User: The target is a bacterial cupin type-2 domain-containing protein, and the site mixes acidic side chains with hydrophobic patches across strands and loops. How can a nanobody satisfy both kinds of chemistry?

Target sequence: MNLFDNVPTNLPSELVEVLAEGQSVRIERIVSTGHTTEPGTWYDQEQDEWVVVLKGEAKLSFDDGEPVTMKPGDHLLIPAHRRHRVEWTTKKEPTLWLAVFFEKVSGTFLAE

Starting nanobody: EVQLVESGGGLVQAGGSLRLSCVASGITSKYGKLAWYRQPPGNERDWVATIHADNLMYADSVKGRFTVSRDNAKNTLYLQMNSLEPEDTATYYCWDSRHLIWGQGTLVTVSS

Backbone model:
Amino acid sequence: MNLFDNVPTNLPSELVEVLAEGQSVRIERIVSTGHTTEPGTWYDQEQDEWVVVLKGEAKLSFDDGEPVTMKPGDHLLIPAHRRHRVEWTTKKEPTLWLAVFFEKVSGTFLAE
Amino acid sequence: EVQLVESGGGLVQAGGSLRLSCVASGITSKYGKLAWYRQPPGNERDWVATIHADNLMYADSVKGRFTVSRDNAKNTLYLQMNSLEPEDTATYYCWDSRHLIWGQGTLVTVSS
């Protein structure tokens, strides 16, 4: 199985495919084709999320910090309950994300 | 093969309530991204609500009145609609982002 295979286009909303899941972890393959997080909404989730852009380009916005533009190879750790949304994804090609959600660690995200 | 079948639509007076169901005929992940959309007569399909893992998101026009939920044992997505207004009149569709499929829709008519 190759993450770059079968990348659909012209989706009504982003594709979200669960590749693996356990009691405290899940891995998602996400495809955006110019999508943004639904207007007026924010993700606010119980688990930490590590995400990488494998193809395309995207911009993430946070309610408590500066937005982050992500290009292929860029990755980010989003601590549990840090509100975020996808502000923009490129329409030039699909944006392929790999996201790993896992249990919040006591003391939370303290690195850099 | 996965199919989505909506039900529960009908005619209701303003101020009333309805619960819509969307039954998937295949196995879905409990973390899958599922959504409700609606198409008012003569208009485009609009986003209503999304459930993605622990995230519940709602369009501003339905916040506080509509609740999305799922029963993973029954592979069923629900939309509880309270305090219905004539502007809620539409065909309601469910969307499964894993399988990239729409249901056939269920008509809701809210009379004043």
């Amino acid at each position: 199985m190759n993450l770059f295979d079968n990348v659909p286009t012209n989706l009504p909303s982003e594709l979200v495919e669960v590749l693996a899941e356990g009691q405290s972890v899940r891995i998602e393959r996400i495809v955006s084709t110019g999508h943004t997080t639904e207007p007026g909404t924010w993700y606010d989730q119980e688990q930490d999320e590590w995400v990488v852009v494998l193809k395309g380009e995207a911009k993430l916005s946070f309610d408590d910090g500066e937005p982050v533009t992500m290009k292929p190879g860029d990755h980010l750790l989003i601590p549990a309950h840090r509100r975020h949304r996808v502000e923009w994804t490129t329409k030039k090609e699909p944006t392929l994300w790999l996201a790993v959600f896992f249990e919040k660690v006591s003391g939370t995200f303290l690195a850099e | 093969e996965v199919q989505l079948v909506e039900s529960g639509g009908g005619l209701v007076q303003a101020g009333g309530s309805l619960r819509l169901s969307c039954v998937a005929s295949g196995i879905t992940s409990k973390y899958g991204k599922l959504a409700w959309y609606r198409q008012p007569p003569g208009n485009e399909r609009d986003w209503v609500a999304t459930i993605h893992a622990d995230n519940l998101m709602y369009a501003d026009s339905v916040k506080g009145r509509f609740t999305v939920s799922r029963d993973n044992a029954k592979n069923t997505l629900y939309l509880q609609m309270n305090s219905l207004e004539p502007e809620d009149t539409a065909t309601y569709y469910c969307w499964d982002s894993r399988h990239l499929i729409w249901g056939q829709g269920t008509l809701v008519t809210v009379s004043s």

Reply: It has to cover the greasy patches without stranding charged groups away from water or a partner. All structures and binding outcomes here are predictions, with no measured affinities behind them. Numbering runs sequentially along each chain rather than by an antibody scheme. Each mutation is made on the nanobody and compared with the best design so far, the reference.

User: Should S97R be avoided?

Reply: Yes, predicted binding drops. Ser97 in CDR3 only grazes the target's Glu14, Leu15 and Val16, and with arginine the design has no reliable pose. The long side chain may fit poorly here despite the nearby acid. The starting design remains the reference.

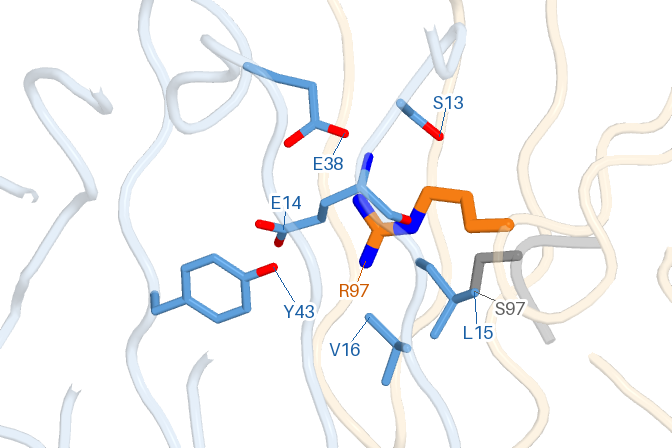
S97R overlaid on the earlier pose near target Glu14, Leu15 and Val16, with the old side chain gray, the new one orange and target residues blue. Throughout, dashed lines are the polar contacts of just the one model drawn; the text counts only contacts that most of the models share.

User: Would ordering Y31R give me a better binder than I have now?

Reply: Yes, a better one is predicted. Tyr31 in CDR1 rests against target Glu21 and Arg26. Arginine adds a salt bridge to Glu21 and hydrogen bonds to the backbone of target Gly22 and Val25, which apparently outweigh its proximity to the positive Arg26. The binder's Ser97 also settles against target Val16. This becomes the reference.

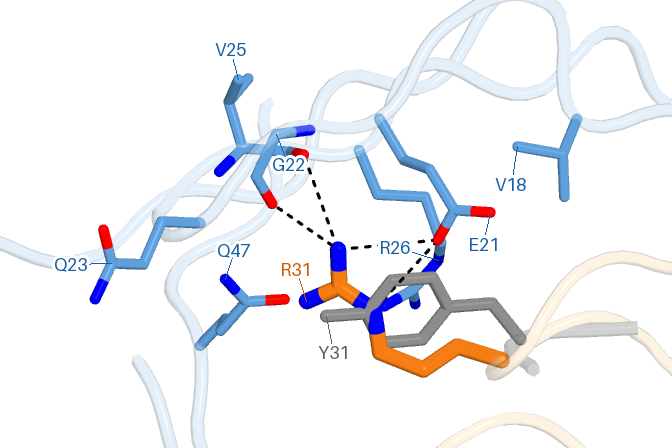
Y31R with target Glu21, Gly22, Val25 and Arg26.

User: Does D54N make this nanobody a weaker binder?

Reply: Yes, much weaker in the prediction. Asp54 in CDR2 lies against target Gln45 and Glu46 and hydrogen-bonds to the Glu46 backbone. Removing its negative charge beside a glutamate looks sensible, yet asparagine yields no dependable pose. The contacts don't explain why, and Asp54 stays.

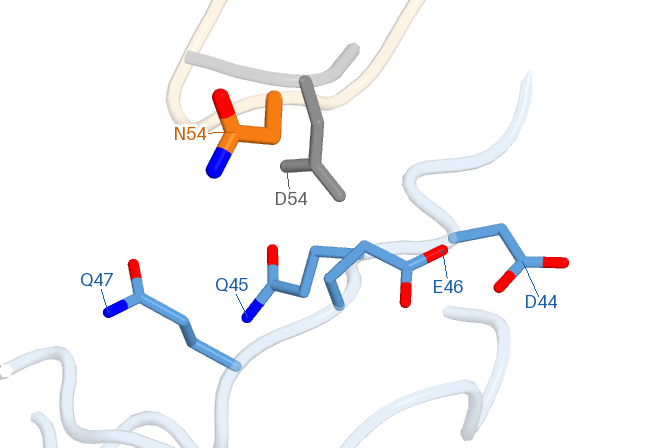
D54N beside target Gln45 and Glu46.

User: For Y58A, which way does binding move?

Reply: Sharply downward, as computed. Tyr58 in CDR2 only brushes target Thr41, but the alanine design has no convincing pose. The ring may support the nanobody's own structure, so it is kept.

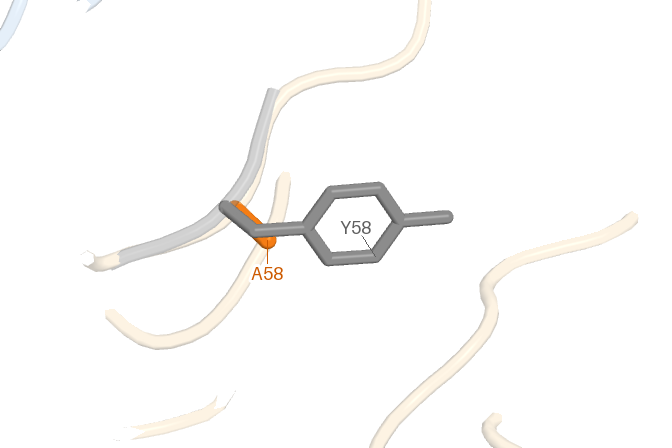
Y58A overlaid on the earlier pose, with no target residue close enough to draw.

User: Should I avoid L100K?

Reply: Yes, expected binding falls steeply. Leu100 in CDR3 sits against target Pro8, Leu11 and Leu15, and lysine leaves the pose uncertain. That hydrophobic patch probably offers no compensation for burying a charge. The reference is unchanged.

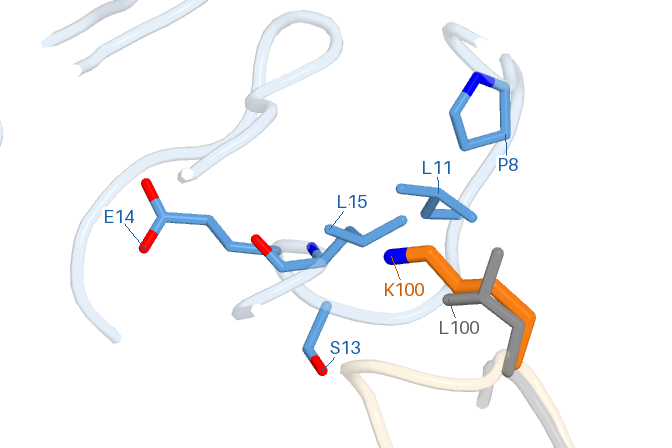
L100K overlaid on the earlier pose near target Pro8, Leu11 and Leu15.

User: Would R31I be a better binder to order?

Reply: No, it is predicted to be worse. Isoleucine cannot reproduce Arg31's salt bridge to target Glu21 or its hydrogen bonds to the neighboring backbone, and no clear pose emerges. This polar spot seems to prefer a long hydrogen-bond donor, so arginine stays.

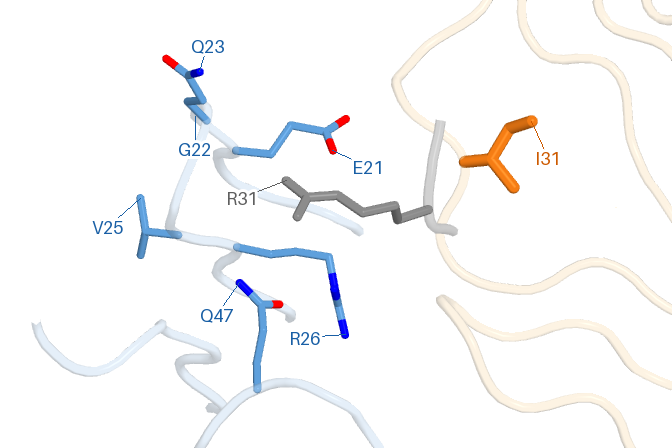
R31I overlaid on the earlier pose near target Glu21, Gly22, Val25 and Arg26.

User: Does Y58K weaken binding?

Reply: Yes, the modelled loss is large. Like alanine, lysine gives no trustworthy pose, and Tyr58's faint contact with target Thr41 cannot account for that. Both results suggest a structural role for the tyrosine, which is retained.

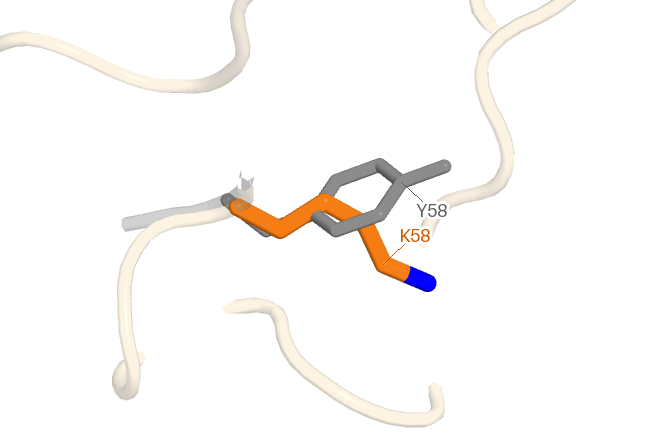
Y58K, with no target residue near enough to show.

User: In which direction does R98H shift binding?

Reply: Upward: predicted binding improves. Arg98 in CDR3 pairs backbone to backbone with target Val16 and leans on Glu17 without forming a salt bridge. Histidine keeps both contacts, and also touches target Val18 and hydrogen-bonds to its backbone. The compact ring probably fits this strand better.

Elsewhere, the binder's Asn55 gains a hydrogen bond to target Gln45, while its Arg31 loses contact with target Val25 and Arg26. R98H joins the reference.

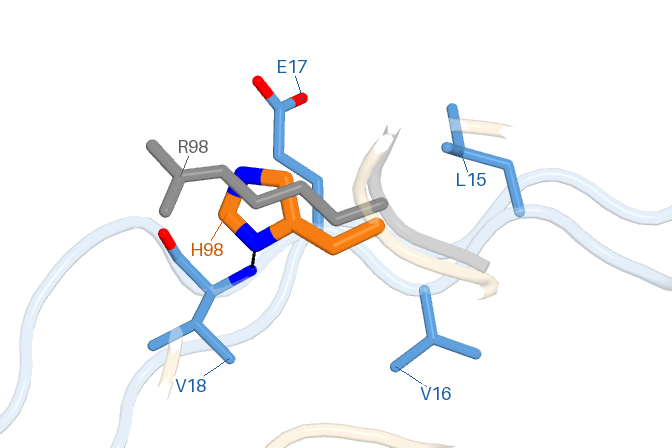
R98H along target Val16, Glu17 and Val18.

User: Is L100A one to avoid?

Reply: No, it boosts computed binding. Alanine gives up leucine's packing on target Pro8, Leu11 and Leu15, only skimming the two leucines. Meanwhile, binder Tyr37 gains a hydrogen bond to target Ser13, binder Trp95 trades its bond to that serine for packing, and the binder's Lys30 backbone bonds to target Glu21. The link from Asn55 to target Gln45 disappears.

A small, uncharged residue may let the nanobody seat better, which also fits the lysine result. L100A is carried forward.

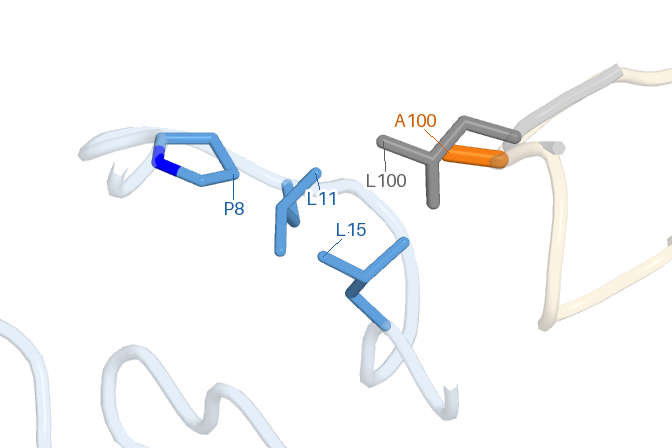
L100A facing target Pro8, Leu11 and Leu15.

User: Would ordering N55Y get me a better binder?

Reply: No, a far worse one is expected. Asn55 in CDR2 contacts target Tyr43 and hydrogen-bonds to the Asp44 backbone. Tyrosine keeps only the Tyr43 contact, and the binder's His52 loses both its packing and its hydrogen bond to Tyr43. The bulky ring seems to disrupt a close polar fit, so Asn55 stays.

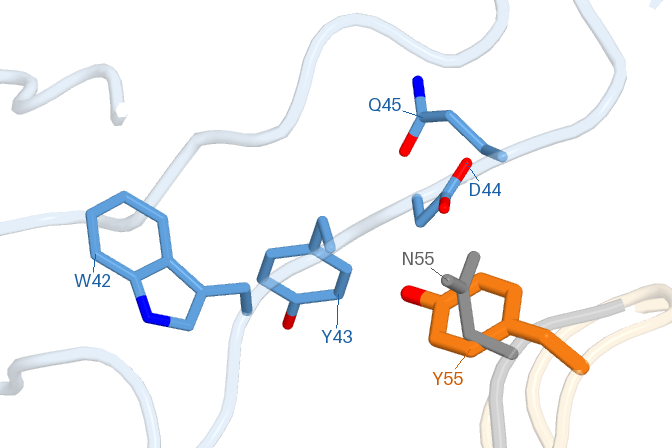
N55Y beside target Tyr43 and Asp44.

User: Does H98R make the current reference a weaker binder?

Reply: Yes, far weaker by prediction. Restoring arginine preserves the contacts with target Val16 and Glu17 but forfeits both interactions with Val18. Binder His52 gains packing on target Glu28, while binder Lys30 loses its backbone bond to target Glu21. This supports the idea that reaching Val18 matters more than positive charge here, and His98 remains.

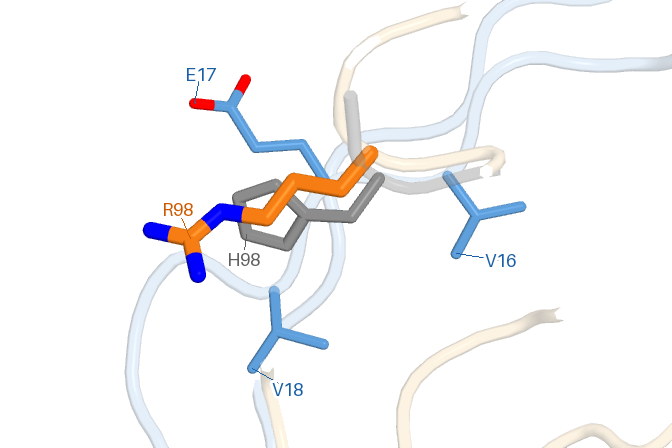
H98R along target Val16, Glu17 and Val18.

User: Which way does binding go with W95Q?

Reply: Downward: modelled binding deteriorates. Trp95 in CDR3 covers target Pro12 and Ser13. Glutamine hydrogen-bonds to Ser13 instead, while the binder's framework loses the Tyr37 bond to Ser13 and the Trp102 contact with Pro12. The broad indole probably holds this cluster together, and it is kept.

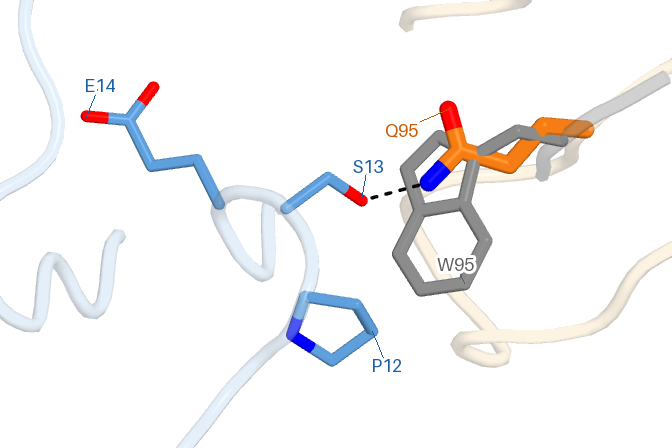
W95Q next to target Pro12 and Ser13.

User: Should M57F be avoided?

Reply: No, predicted binding rises. Met57 in CDR2 lies on target Thr41 and Tyr43. Phenylalanine keeps both and reaches target Trp42, although the binder's Trp47 lets go of Thr41. A flat, rigid ring plausibly matches this aromatic loop better than a flexible chain. This is the new reference.

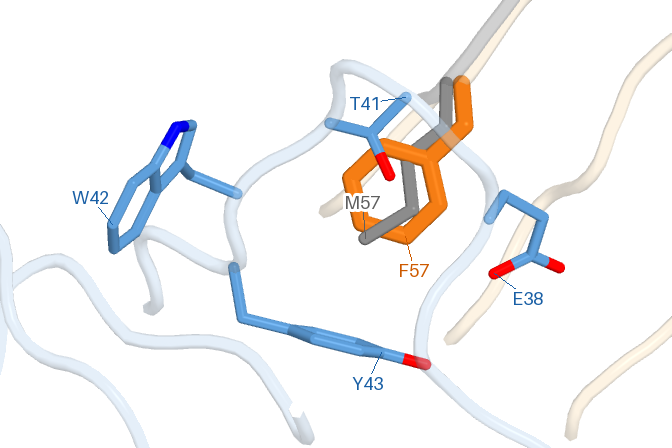
M57F against target Thr41, Trp42 and Tyr43.

User: Would S29F give me a better binder if I ordered it?

Reply: No, a roughly equivalent one is predicted. Ser29 in CDR1 touches target Val18 and hydrogen-bonds to Glu21, whereas phenylalanine finds no lasting contact. Binder Lys30 and Arg31 lose their backbone bonds to Glu21, and Arg31 slips off target Arg26. In exchange, binder Lys30, His52 and Ser97 gain contacts with target Val18, Val16 and Glu14, respectively. The changes appear to cancel, and Ser29 stays.

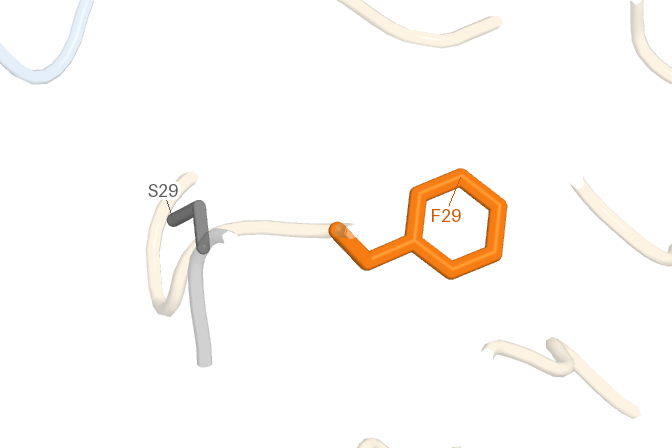
S29F with the old binder overlaid on the new pose and no target residue close enough to draw.

User: Does S97G make it a weaker binder?

Reply: Yes, computed binding is weaker. Glycine retains Ser97's backbone hydrogen bond with target Val16 but has no side chain to rest on that valine. It may also loosen CDR3. The reference keeps serine.

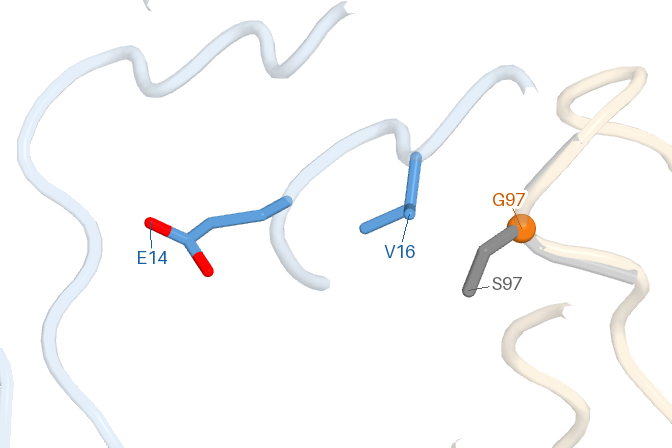
S97G near target Glu14 and Val16.

User: For S97H, what is the direction of any change?

Reply: Upward, with stronger binding predicted. Histidine preserves both of serine's interactions with target Val16 and adds a hydrogen bond to the Glu14 backbone. Binder Lys33 also gains a bond to target Tyr43, and binder Phe57 reaches target Glu38. Given the glycine and arginine results, the position seems to suit a polar side chain of moderate length. S97H enters the reference.

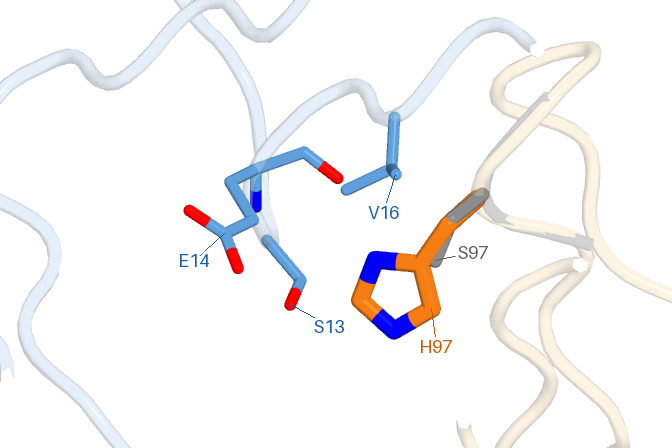
S97H near target Ser13, Glu14 and Val16.

User: Should I steer clear of A53P?

Reply: Yes, expected binding drops heavily. Ala53 in CDR2 scarcely meets target Arg26. Proline makes firmer contact, but the neighboring Asp54 loses its packing and backbone hydrogen bond with target Glu46. Proline's constrained backbone probably reshapes the loop, so alanine is retained.

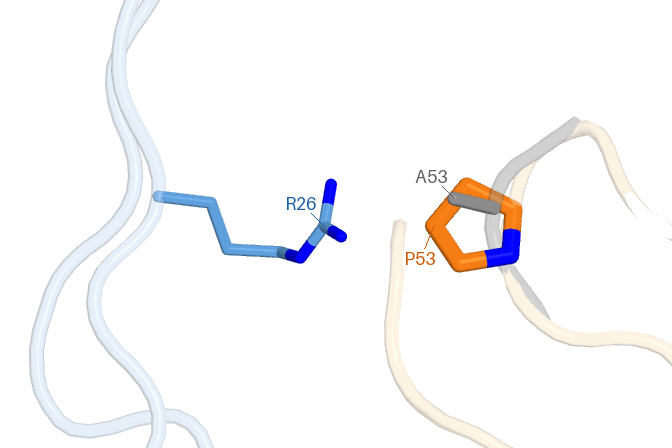
A53P beside target Arg26.

User: Would ordering F57Y improve on what I have?

Reply: No, it is modelled as a much worse binder. Phe57 contacts target Glu38, Thr41, Trp42 and Tyr43, while tyrosine keeps only Thr41 and Tyr43. Binder Lys33 loses its salt bridge to Glu38 and its bond to Tyr43, and binder Trp47 leaves target Pro39. There may be no comfortable place for the added hydroxyl. Phe57 stays.

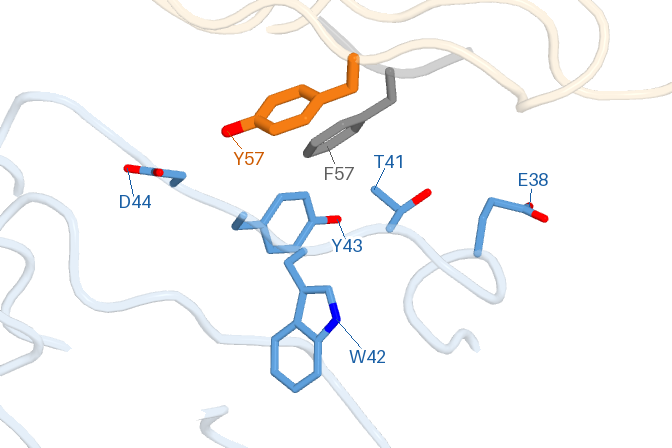
F57Y among target Glu38, Thr41, Trp42 and Tyr43.

User: Which design comes out best overall?

Reply: The one carrying Y31R+M57F+S97H+R98H+L100A. It is predicted to bind far better than the starting nanobody, and its modelled interface is a confident one.

Final sequence: EVQLVESGGGLVQAGGSLRLSCVASGITSKRGKLAWYRQPPGNERDWVATIHADNLFYADSVKGRFTVSRDNAKNTLYLQMNSLEPEDTATYYCWDHHHAIWGQGTLVTVSS

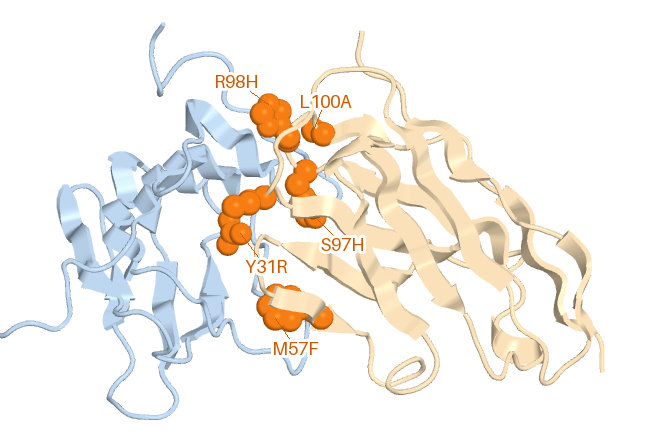
The final complex, with the target pale blue, the binder pale orange and the side chains that differ from the start as orange spheres.

User: What does this target want from a binder?

Reply: Along the target stretch from Glu14 to Val18, the predictions favor compact polar rings at binder positions 97 and 98, where histidines combine packing with hydrogen bonds to the target backbone. They favor a small, uncharged residue at 100, and the broad Trp95 over target Pro12 and Ser13, supported by binder Tyr37 and Trp102.

On the target loop from Glu38 to Glu46, they favor a nonpolar aromatic ring at binder position 57 and short polar side chains at 54 and 55, specifically aspartate and asparagine. Binder His52 bonds to target Glu28 and Tyr43, and binder Lys33 forms salt bridges with target Glu14 and Glu38. Arginine is preferred at binder position 31, although in the final model it holds target Glu21 through its backbone rather than a salt bridge.

The predictions argue against arginine at 97 or 98 and lysine at 100, so an acidic site does not reward positive charge everywhere. They also disfavor isoleucine at 31, proline at 53, asparagine at 54, tyrosine at 55 or 57, glutamine at 95 and glycine at 97. Finally, they favor keeping the binder's Tyr58, even though it hardly meets the target.